Biochemist: Let's start with the two chains. The target is an ASCH domain-containing protein, and the binder is a small protein of 63 residues.
Target sequence: MWPRIDGLRSLALGTPGELRARLNSLVLAGAKTATAGLTDEYAEEGEELEHVGERLALVDDHDAPVGVVEVTGVDVVRFAEVPWDFARSEGEGDRSIEEWRAGHAAYWARVGTPVTDDSQIVCVRFRLVSARG
Starting binder sequence: MRNRRRRRDEDSGEIPPAAMQFFLKRAREAEEAGEDAREAIERILEKYFSEKEQERVMEELGL
How does the starting design sit?

Structural biologist: It makes three kinds of contact. Its N-terminal loop runs beside target strands: the backbones of binder residues Met1, Arg2 and Asn3 hydrogen-bond with target residues Gly14, Thr35, Ala36 and Ala12. On binder helix 1, Ala19, Phe22 and Phe23 lie against a target helix lined with small residues, including Ala102, Ala105, Ala106 and Ala109. Binder helix 2 brings Arg43 and Lys47 to the target's acidic Glu99 and Asp94, while binder Glu53, on helix 3, pairs with target Arg110. All of this is computed, not measured: the poses, and the effect of each sequence change, are inferred from how a structure prediction model rates the interface. Whether any version really binds is unknown.

Biochemist: The first mutant carries two swaps on binder helix 2, R43D and I44V. Arg43 forms a salt bridge with target Glu99, and Ile44 rests on target Ala102 and Gly103. What happens?

Structural biologist: The double mutant is predicted to weaken binding. Asp43 has no lasting contact with the target, and Val44 keeps Ala102 but loses Gly103. A likely reason is charge, since an acidic side chain can't replace the bridge to acidic Glu99. The swaps came together, so their shares can't be separated. The starting design remains the best design so far.

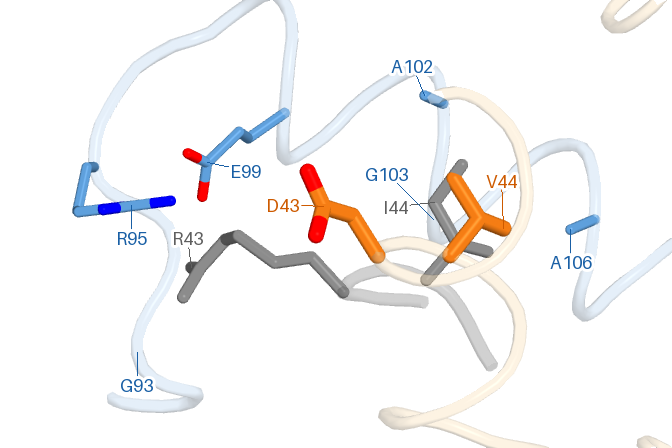
Close-up of R43D and I44V, with the old side chains in gray, the new ones in orange and target residues, including Glu99, Ala102 and Gly103, in blue. Throughout, dashed lines are the polar contacts of just the one model drawn; some don't hold up in repeat predictions, and the text doesn't count them.

Biochemist: Next, R43K with K47V. Lys47 has a salt bridge to target Asp94, and its side chain also hydrogen-bonds to the backbone of target Glu92.

Structural biologist: Binding is predicted to be impaired, and by a large margin. The model no longer settles on a trustworthy placement, so there are no new contacts to interpret. Valine has no charge to offer Asp94, which may contribute, but this pair doesn't tell us which swap matters more. We stay with the starting design.

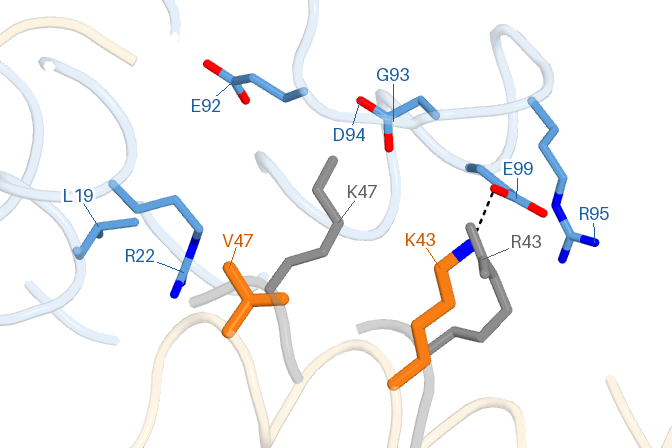
Close-up of R43K and K47V beside target residues including Glu92, Asp94, Arg95 and Glu99.

Biochemist: Now a single swap on binder helix 3, E53D. The charge stays and the side chain gets shorter. Glu53 both packs against target Arg110 and forms a salt bridge with it.

Structural biologist: The modelled interface deteriorates. Asp53 keeps the salt bridge but loses the packing, probably because it is one carbon shorter. Binder Arg4 also loses its contact with target Glu41. The swap is not carried forward.

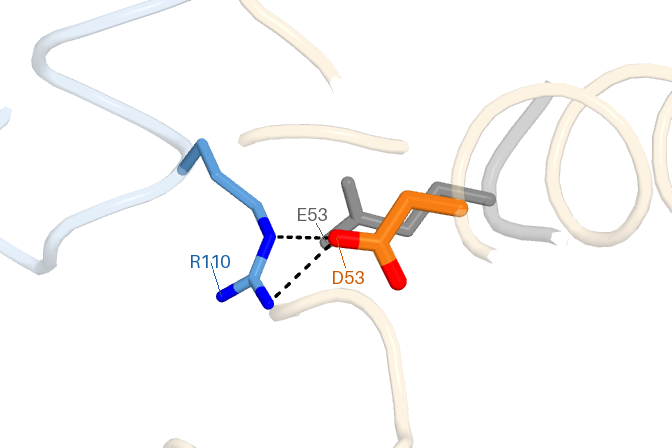
Close-up of E53D beside target Arg110.

Biochemist: Arg4 itself is next, in the binder's N-terminal loop, where it lies against target Glu41 and Thr113. The swap is R4E, a full reversal of charge.

Structural biologist: Predicted binding is essentially unchanged. Glu4 leaves Glu41 and Thr113 and rests against target Tyr107 and Val111 instead. Arg4 had no salt bridge to lose, which may be why the reversal costs so little. With no gain, the starting design stays in place.

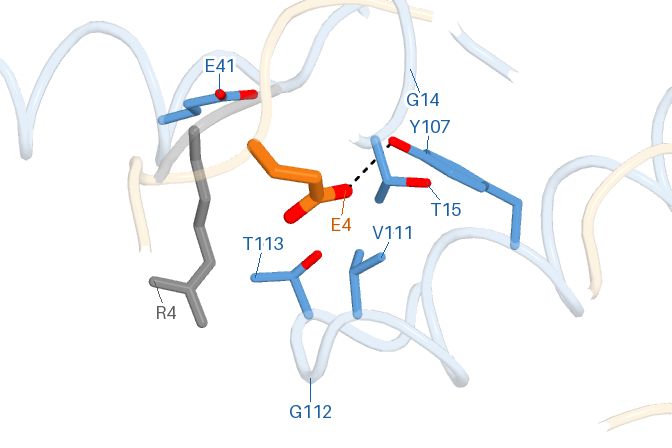
Close-up of R4E beside target residues including Glu41, Tyr107, Val111 and Thr113.

Biochemist: The same position changes again, this time with a partner: R4D plus I44G.

Structural biologist: This mutant is predicted to weaken binding severely, and the model gives no placement reliable enough to read. Glycine removes the whole side chain that covered target Ala102 and Gly103, so I44G is a reasonable suspect. That is only an inference, because R4D was not tried alone. Neither swap is kept.

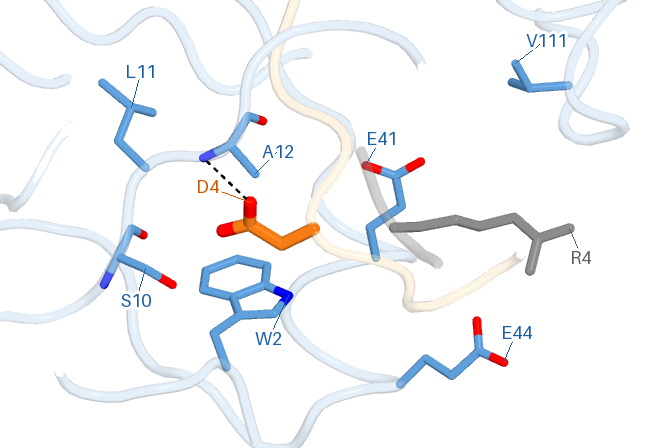
Close-up of R4D beside target residues including Leu11, Glu41, Glu44 and Val111.

Biochemist: On binder helix 2, Tyr48 touches target Leu19, Gly103 and Tyr107. It also hydrogen-bonds to target Glu92, and its backbone bonds to target Arg110. What does Y48H do?

Structural biologist: It is predicted to impair binding. His48 still packs on Tyr107 and keeps the backbone bond, but it loses Leu19, Gly103 and the hydrogen bond to Glu92. The smaller ring probably covers less of the surface. Nearby, binder Lys47 gains a salt bridge with target Glu99, yet the overall prediction is still worse. Tyr48 stays.

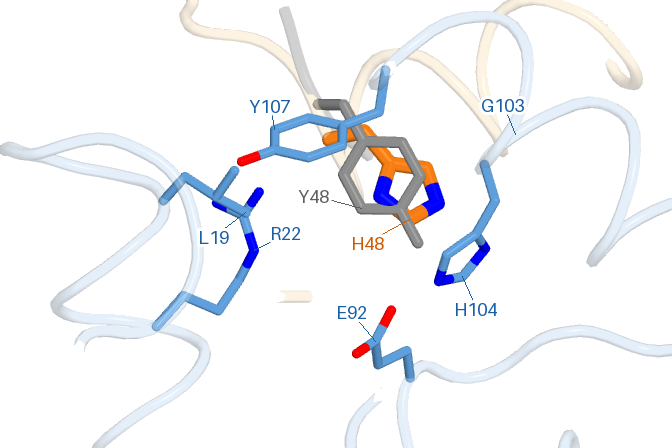
Close-up of Y48H beside target residues including Leu19, Glu92, Gly103 and Tyr107.

Biochemist: Back to the N-terminal loop for R4F, which puts an aromatic ring where the charge was.

Structural biologist: The modelled interface holds level. Phe4 moves onto target Thr15 and Val111, and small gains appear nearby, with binder Met1 reaching target Ala36 and binder Asn3 touching target Trp2. None of this shifts the overall prediction. Phenylalanine and glutamate are both tolerated here, which suggests that position 4 is not demanding. The starting design is still the best design so far.

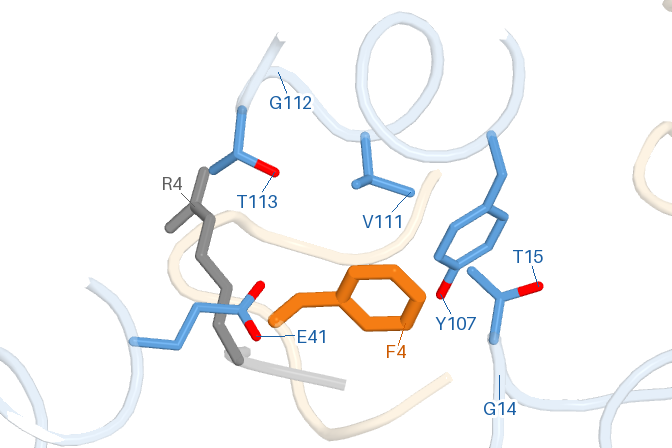
Close-up of R4F beside target residues including Thr15, Glu41, Val111 and Thr113.

Biochemist: The next mutant alters both charged anchors: R43M on binder helix 2 and E53R on helix 3.

Structural biologist: Binding is predicted to weaken dramatically, again without a dependable pose. Methionine can't form the salt bridge to target Glu99, and Arg53 would bring a positive charge towards target Arg110. Both are plausible causes, but the pair doesn't rank them. Neither goes forward.

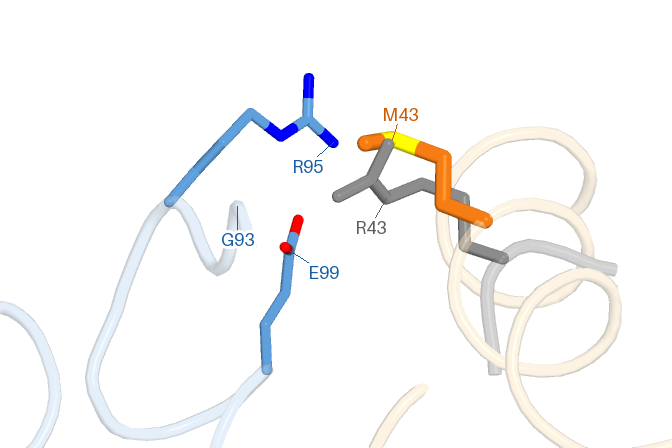
Close-up of R43M beside target Gly93, Arg95 and Glu99.

Biochemist: Ala19 is a small residue on binder helix 1, resting on target Ala109. The swap is A19W.

Structural biologist: The modelled interface deteriorates sharply. Trp19 packs on target Arg110 rather than Ala109, while binder Pro16 loses Arg110, Phe22 loses Ala102 and Arg4 loses Glu41. The indole is probably too bulky for a spot that held a methyl group. Alanine stays.

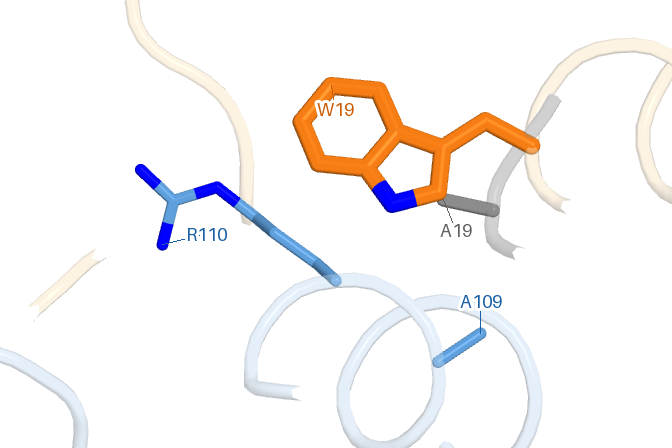
Close-up of A19W beside target Ala109 and Arg110.

Biochemist: M1L comes next, at the very start of the binder. Met1 packs on target His104 and Tyr107, and its backbone bonds to target Gly14 and Thr35.

Structural biologist: Predicted binding stays about where it was. Leu1 keeps all those contacts, and its backbone adds a hydrogen bond to target Glu90. One greasy side chain has replaced another of similar size, which probably explains the small effect. The swap isn't adopted.

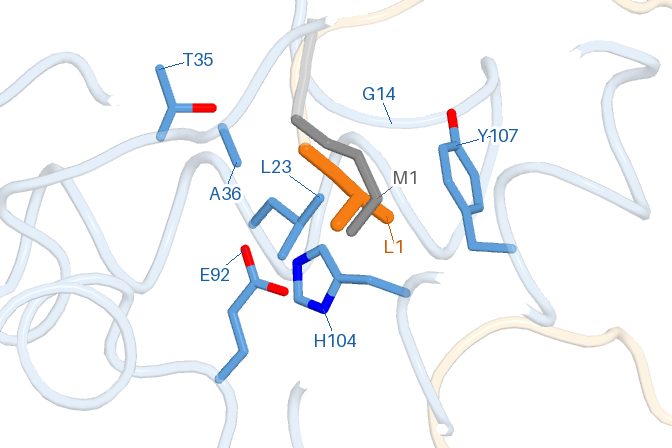
Close-up of M1L beside target residues including Gly14, Thr35, His104 and Tyr107.

Biochemist: Tyr48 returns, now as Y48D.

Structural biologist: This one, too, is predicted to weaken binding. Asp48 keeps target Leu19 and the backbone bond to Arg110, but loses Gly103, Tyr107 and the hydrogen bond to Glu92. Binder residues Arg43, Ile44 and Glu53 each lose a packing contact as well. Aspartate lacks an aromatic ring and is acidic like Glu92, so it is probably a poor stand-in. Tyrosine remains.

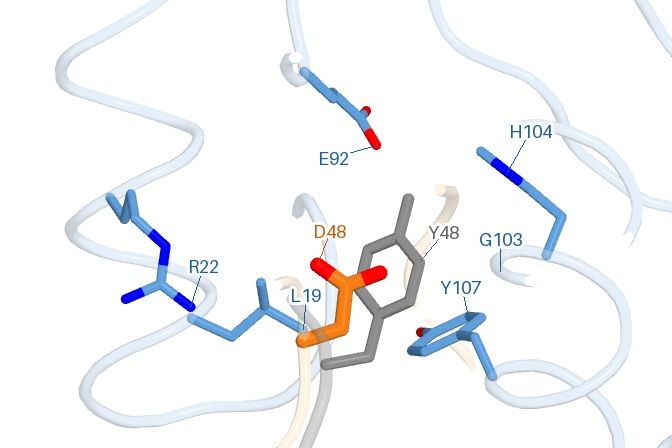
Close-up of Y48D beside target residues including Leu19, Glu92, Gly103 and Tyr107.

Biochemist: Phe49, in the loop after binder helix 2, packs on target Ala106 and Arg110. F49Y adds only a hydroxyl group.

Structural biologist: The prediction barely moves. Tyr49 keeps both packing contacts, and its side chain gains a hydrogen bond to the backbone of Ala106. Elsewhere, binder Ile44 loses target Gly103, which may offset the gain. Phe49 is retained.

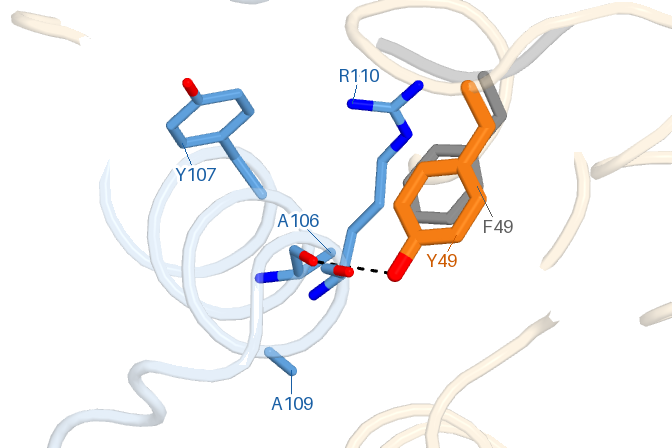
Close-up of F49Y beside target residues including Ala106 and Arg110.

Biochemist: On binder helix 1, Phe23 packs on target Ala106. The swap is F23M.

Structural biologist: It is predicted to strengthen binding, and F23M is carried forward in the new best design so far. Met23 itself makes only slight contact with Ala106. Its neighbours shift, though: binder Phe22 trades target Ala102 and Ala106 for Ala109, and binder Arg26 now packs on Ala102. Perhaps the slimmer, more flexible side chain lets them resettle, but the contacts don't fully account for the gain.

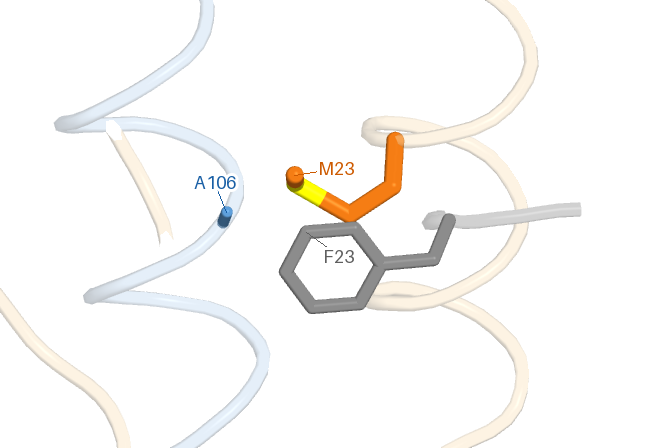
Close-up of F23M beside target Ala106.

Biochemist: With Met23 in place, R43K is tried alone. In this background Arg43 packs on target Arg95, bridges to Glu99, and its side chain hydrogen-bonds to the backbone of target Gly93.

Structural biologist: Binding is predicted to be impaired. Lys43 loses all three contacts and is left near the like charge of Arg95. This single swap shows that a positive charge alone isn't enough; arginine's larger head group probably supports more contacts at once. The Met23 design is still the one to beat.

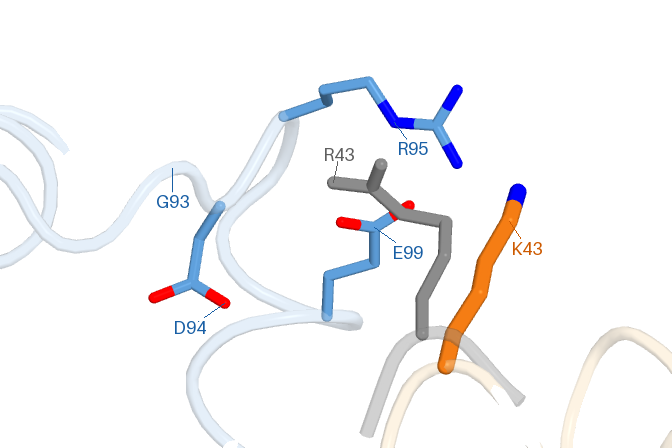
Close-up of R43K beside target Gly93, Asp94, Arg95 and Glu99.

Biochemist: Two swaps now: R7P in the N-terminal loop, where Arg7 lies near the like charge of target Arg110, and K47R on helix 2.

Structural biologist: The modelled interface neither gains nor loses noticeably. Pro7 packs on target Thr15. Arg47 keeps its salt bridge to Asp94 and adds one to Glu99, but loses the side-chain bond to the backbone of Glu92. Keeping the positive charge at position 47 probably helps, though the combined result can't exclude opposing effects. Neither swap is adopted.

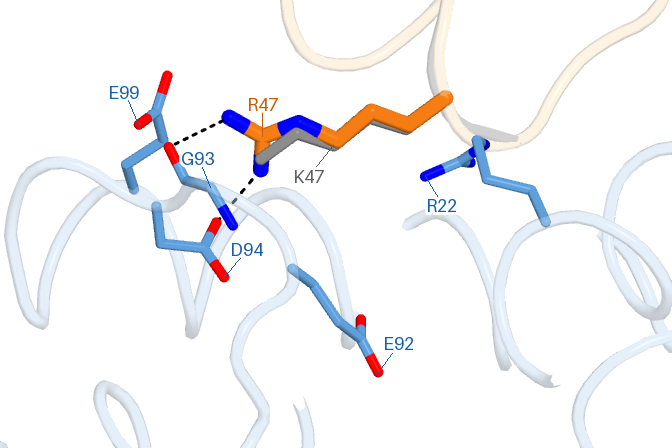
Close-up of K47R beside target residues including Glu92, Asp94 and Glu99.

Biochemist: Another pair at the charged anchors: R43W and E53Q.

Structural biologist: Together they are predicted to weaken binding. Trp43 finds new packing on target Glu99, Ala102 and Gly103, and Gln53 still lies against Arg110. Both salt bridges are gone, however, since neither new side chain is charged. That is the likeliest explanation, with the shares unresolved. Arg43 and Glu53 stay.

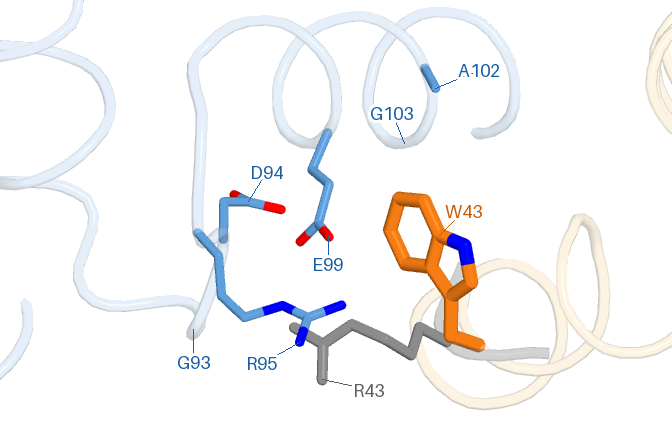
Close-up of R43W beside target residues including Arg95, Glu99, Ala102 and Gly103.

Biochemist: Arg2, in the N-terminal loop, forms a salt bridge with target Glu50, and its side chain bonds to the backbone of target Ser10. What about R2Q?

Structural biologist: The modelled interface deteriorates. Gln2 keeps the backbone pairing with target Ala36 and a hydrogen bond to Tyr42, and it packs on Leu11, Thr35, Ala36 and Gly37. It loses Glu50, Ser10 and the packing on Trp2. Losing the positive charge is the simplest explanation. Arg2 is kept.

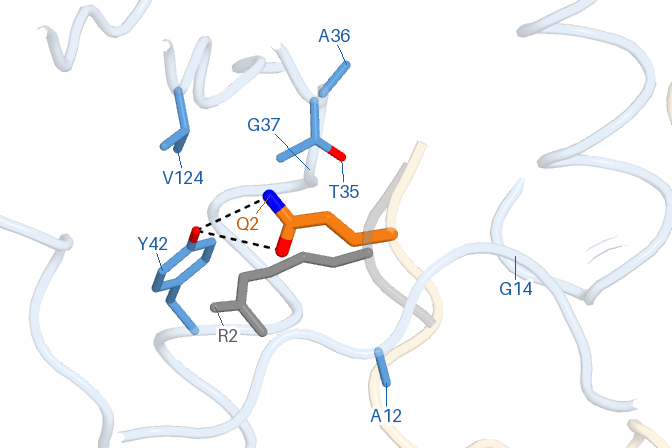
Close-up of R2Q beside target residues including Thr35, Ala36, Gly37 and Tyr42.

Biochemist: Now R5V in the loop together with A18H on helix 1. Both original residues only graze the target: Arg5 at Pro16, Ala18 at Ala109 and Pro114.

Structural biologist: The pair is predicted to impair binding. The replacements graze the same target residues, so their own contacts don't explain the drop. Binder Phe22 loses target Ala109 and Arg26 loses Ala102, but why is unclear. The Met23 design continues.

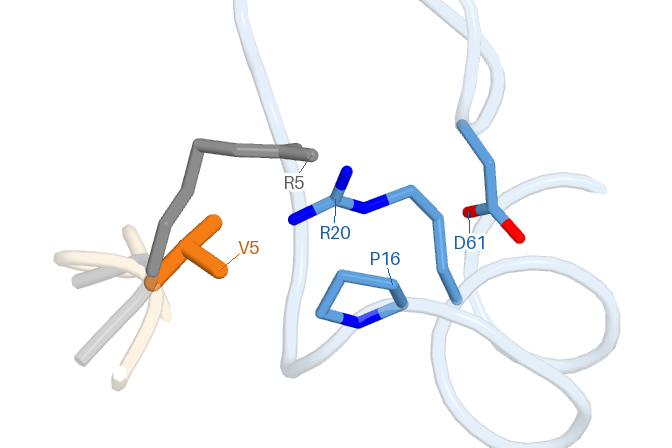
Close-up of R5V beside target Pro16, Arg20 and Asp61.

Biochemist: Next come A19V on helix 1 and S50D in the loop before helix 3. Ser50 has no steady contact with the target.

Structural biologist: The double mutant is predicted to improve binding, so both swaps join Met23 in the best design so far. Val19 packs on target Ala109 and also reaches Arg110. Asp50 still makes no steady contact. Valine's modest extra bulk is a plausible source of the gain, but S50D was not tested separately. There are small losses too: binder Pro16 no longer packs on Arg110, and Tyr48 loses its backbone bond there.

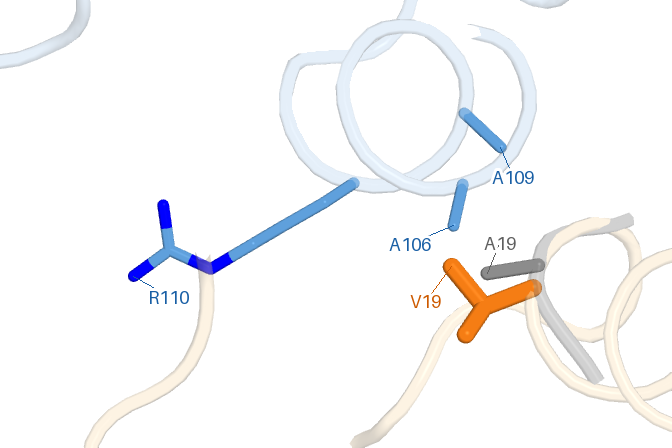
Close-up of A19V beside target Ala106, Ala109 and Arg110.

Biochemist: Where does that leave us overall?

Structural biologist: This last mutant is the overall best. It carries F23M, A19V and S50D, and its modelled interface is far better than that of the starting design.
Final binder sequence: MRNRRRRRDEDSGEIPPAVMQFMLKRAREAEEAGEDAREAIERILEKYFDEKEQERVMEELGL

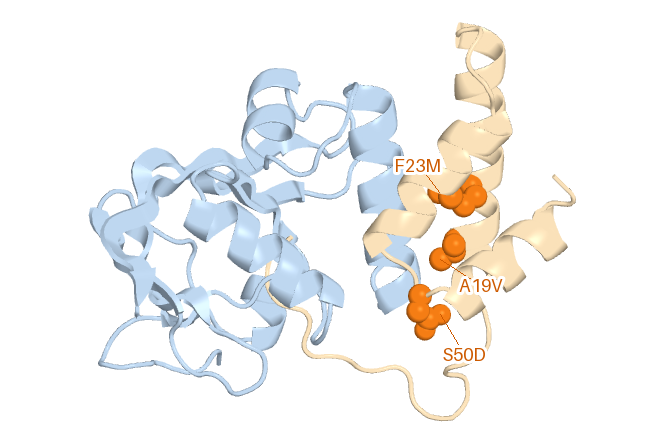
The whole final complex, with the target in pale blue, the binder in pale orange and the side chains that differ from the start as orange spheres.

Biochemist: So what does this target want from a binder?

Structural biologist: The predictions favor arginine at binder position 43, facing target Glu99, Arg95 and the backbone of Gly93. Lysine alone does worse there, and aspartate, methionine and tryptophan all sit in weaker mutants with second swaps. Arg2 also merits keeping, for target Glu50 and Ser10. At position 47 a positive charge looks sensible beside Asp94, though every test there was paired.

Biochemist: And the remaining contacts?

Structural biologist: Glutamate suits position 53, opposite target Arg110: even aspartate, with the same charge, is predicted to be weaker. Position 48 favors tyrosine, whose ring and hydroxyl serve Leu19, Gly103, Tyr107 and Glu92; histidine and aspartate both lose ground. Against the alanine-lined helix, the predictions favor modest side chains: methionine at 23 and, less certainly, valine at 19, where tryptophan does badly. Ile44 is best left alone, since both trials that trimmed it went poorly, albeit with partner swaps. Position 1 accepts methionine or leucine, position 49 phenylalanine or tyrosine, and position 4 is permissive, at least for glutamate and phenylalanine. What to avoid, then, is removing the charges that pair with the target, or forcing bulk against its small residues.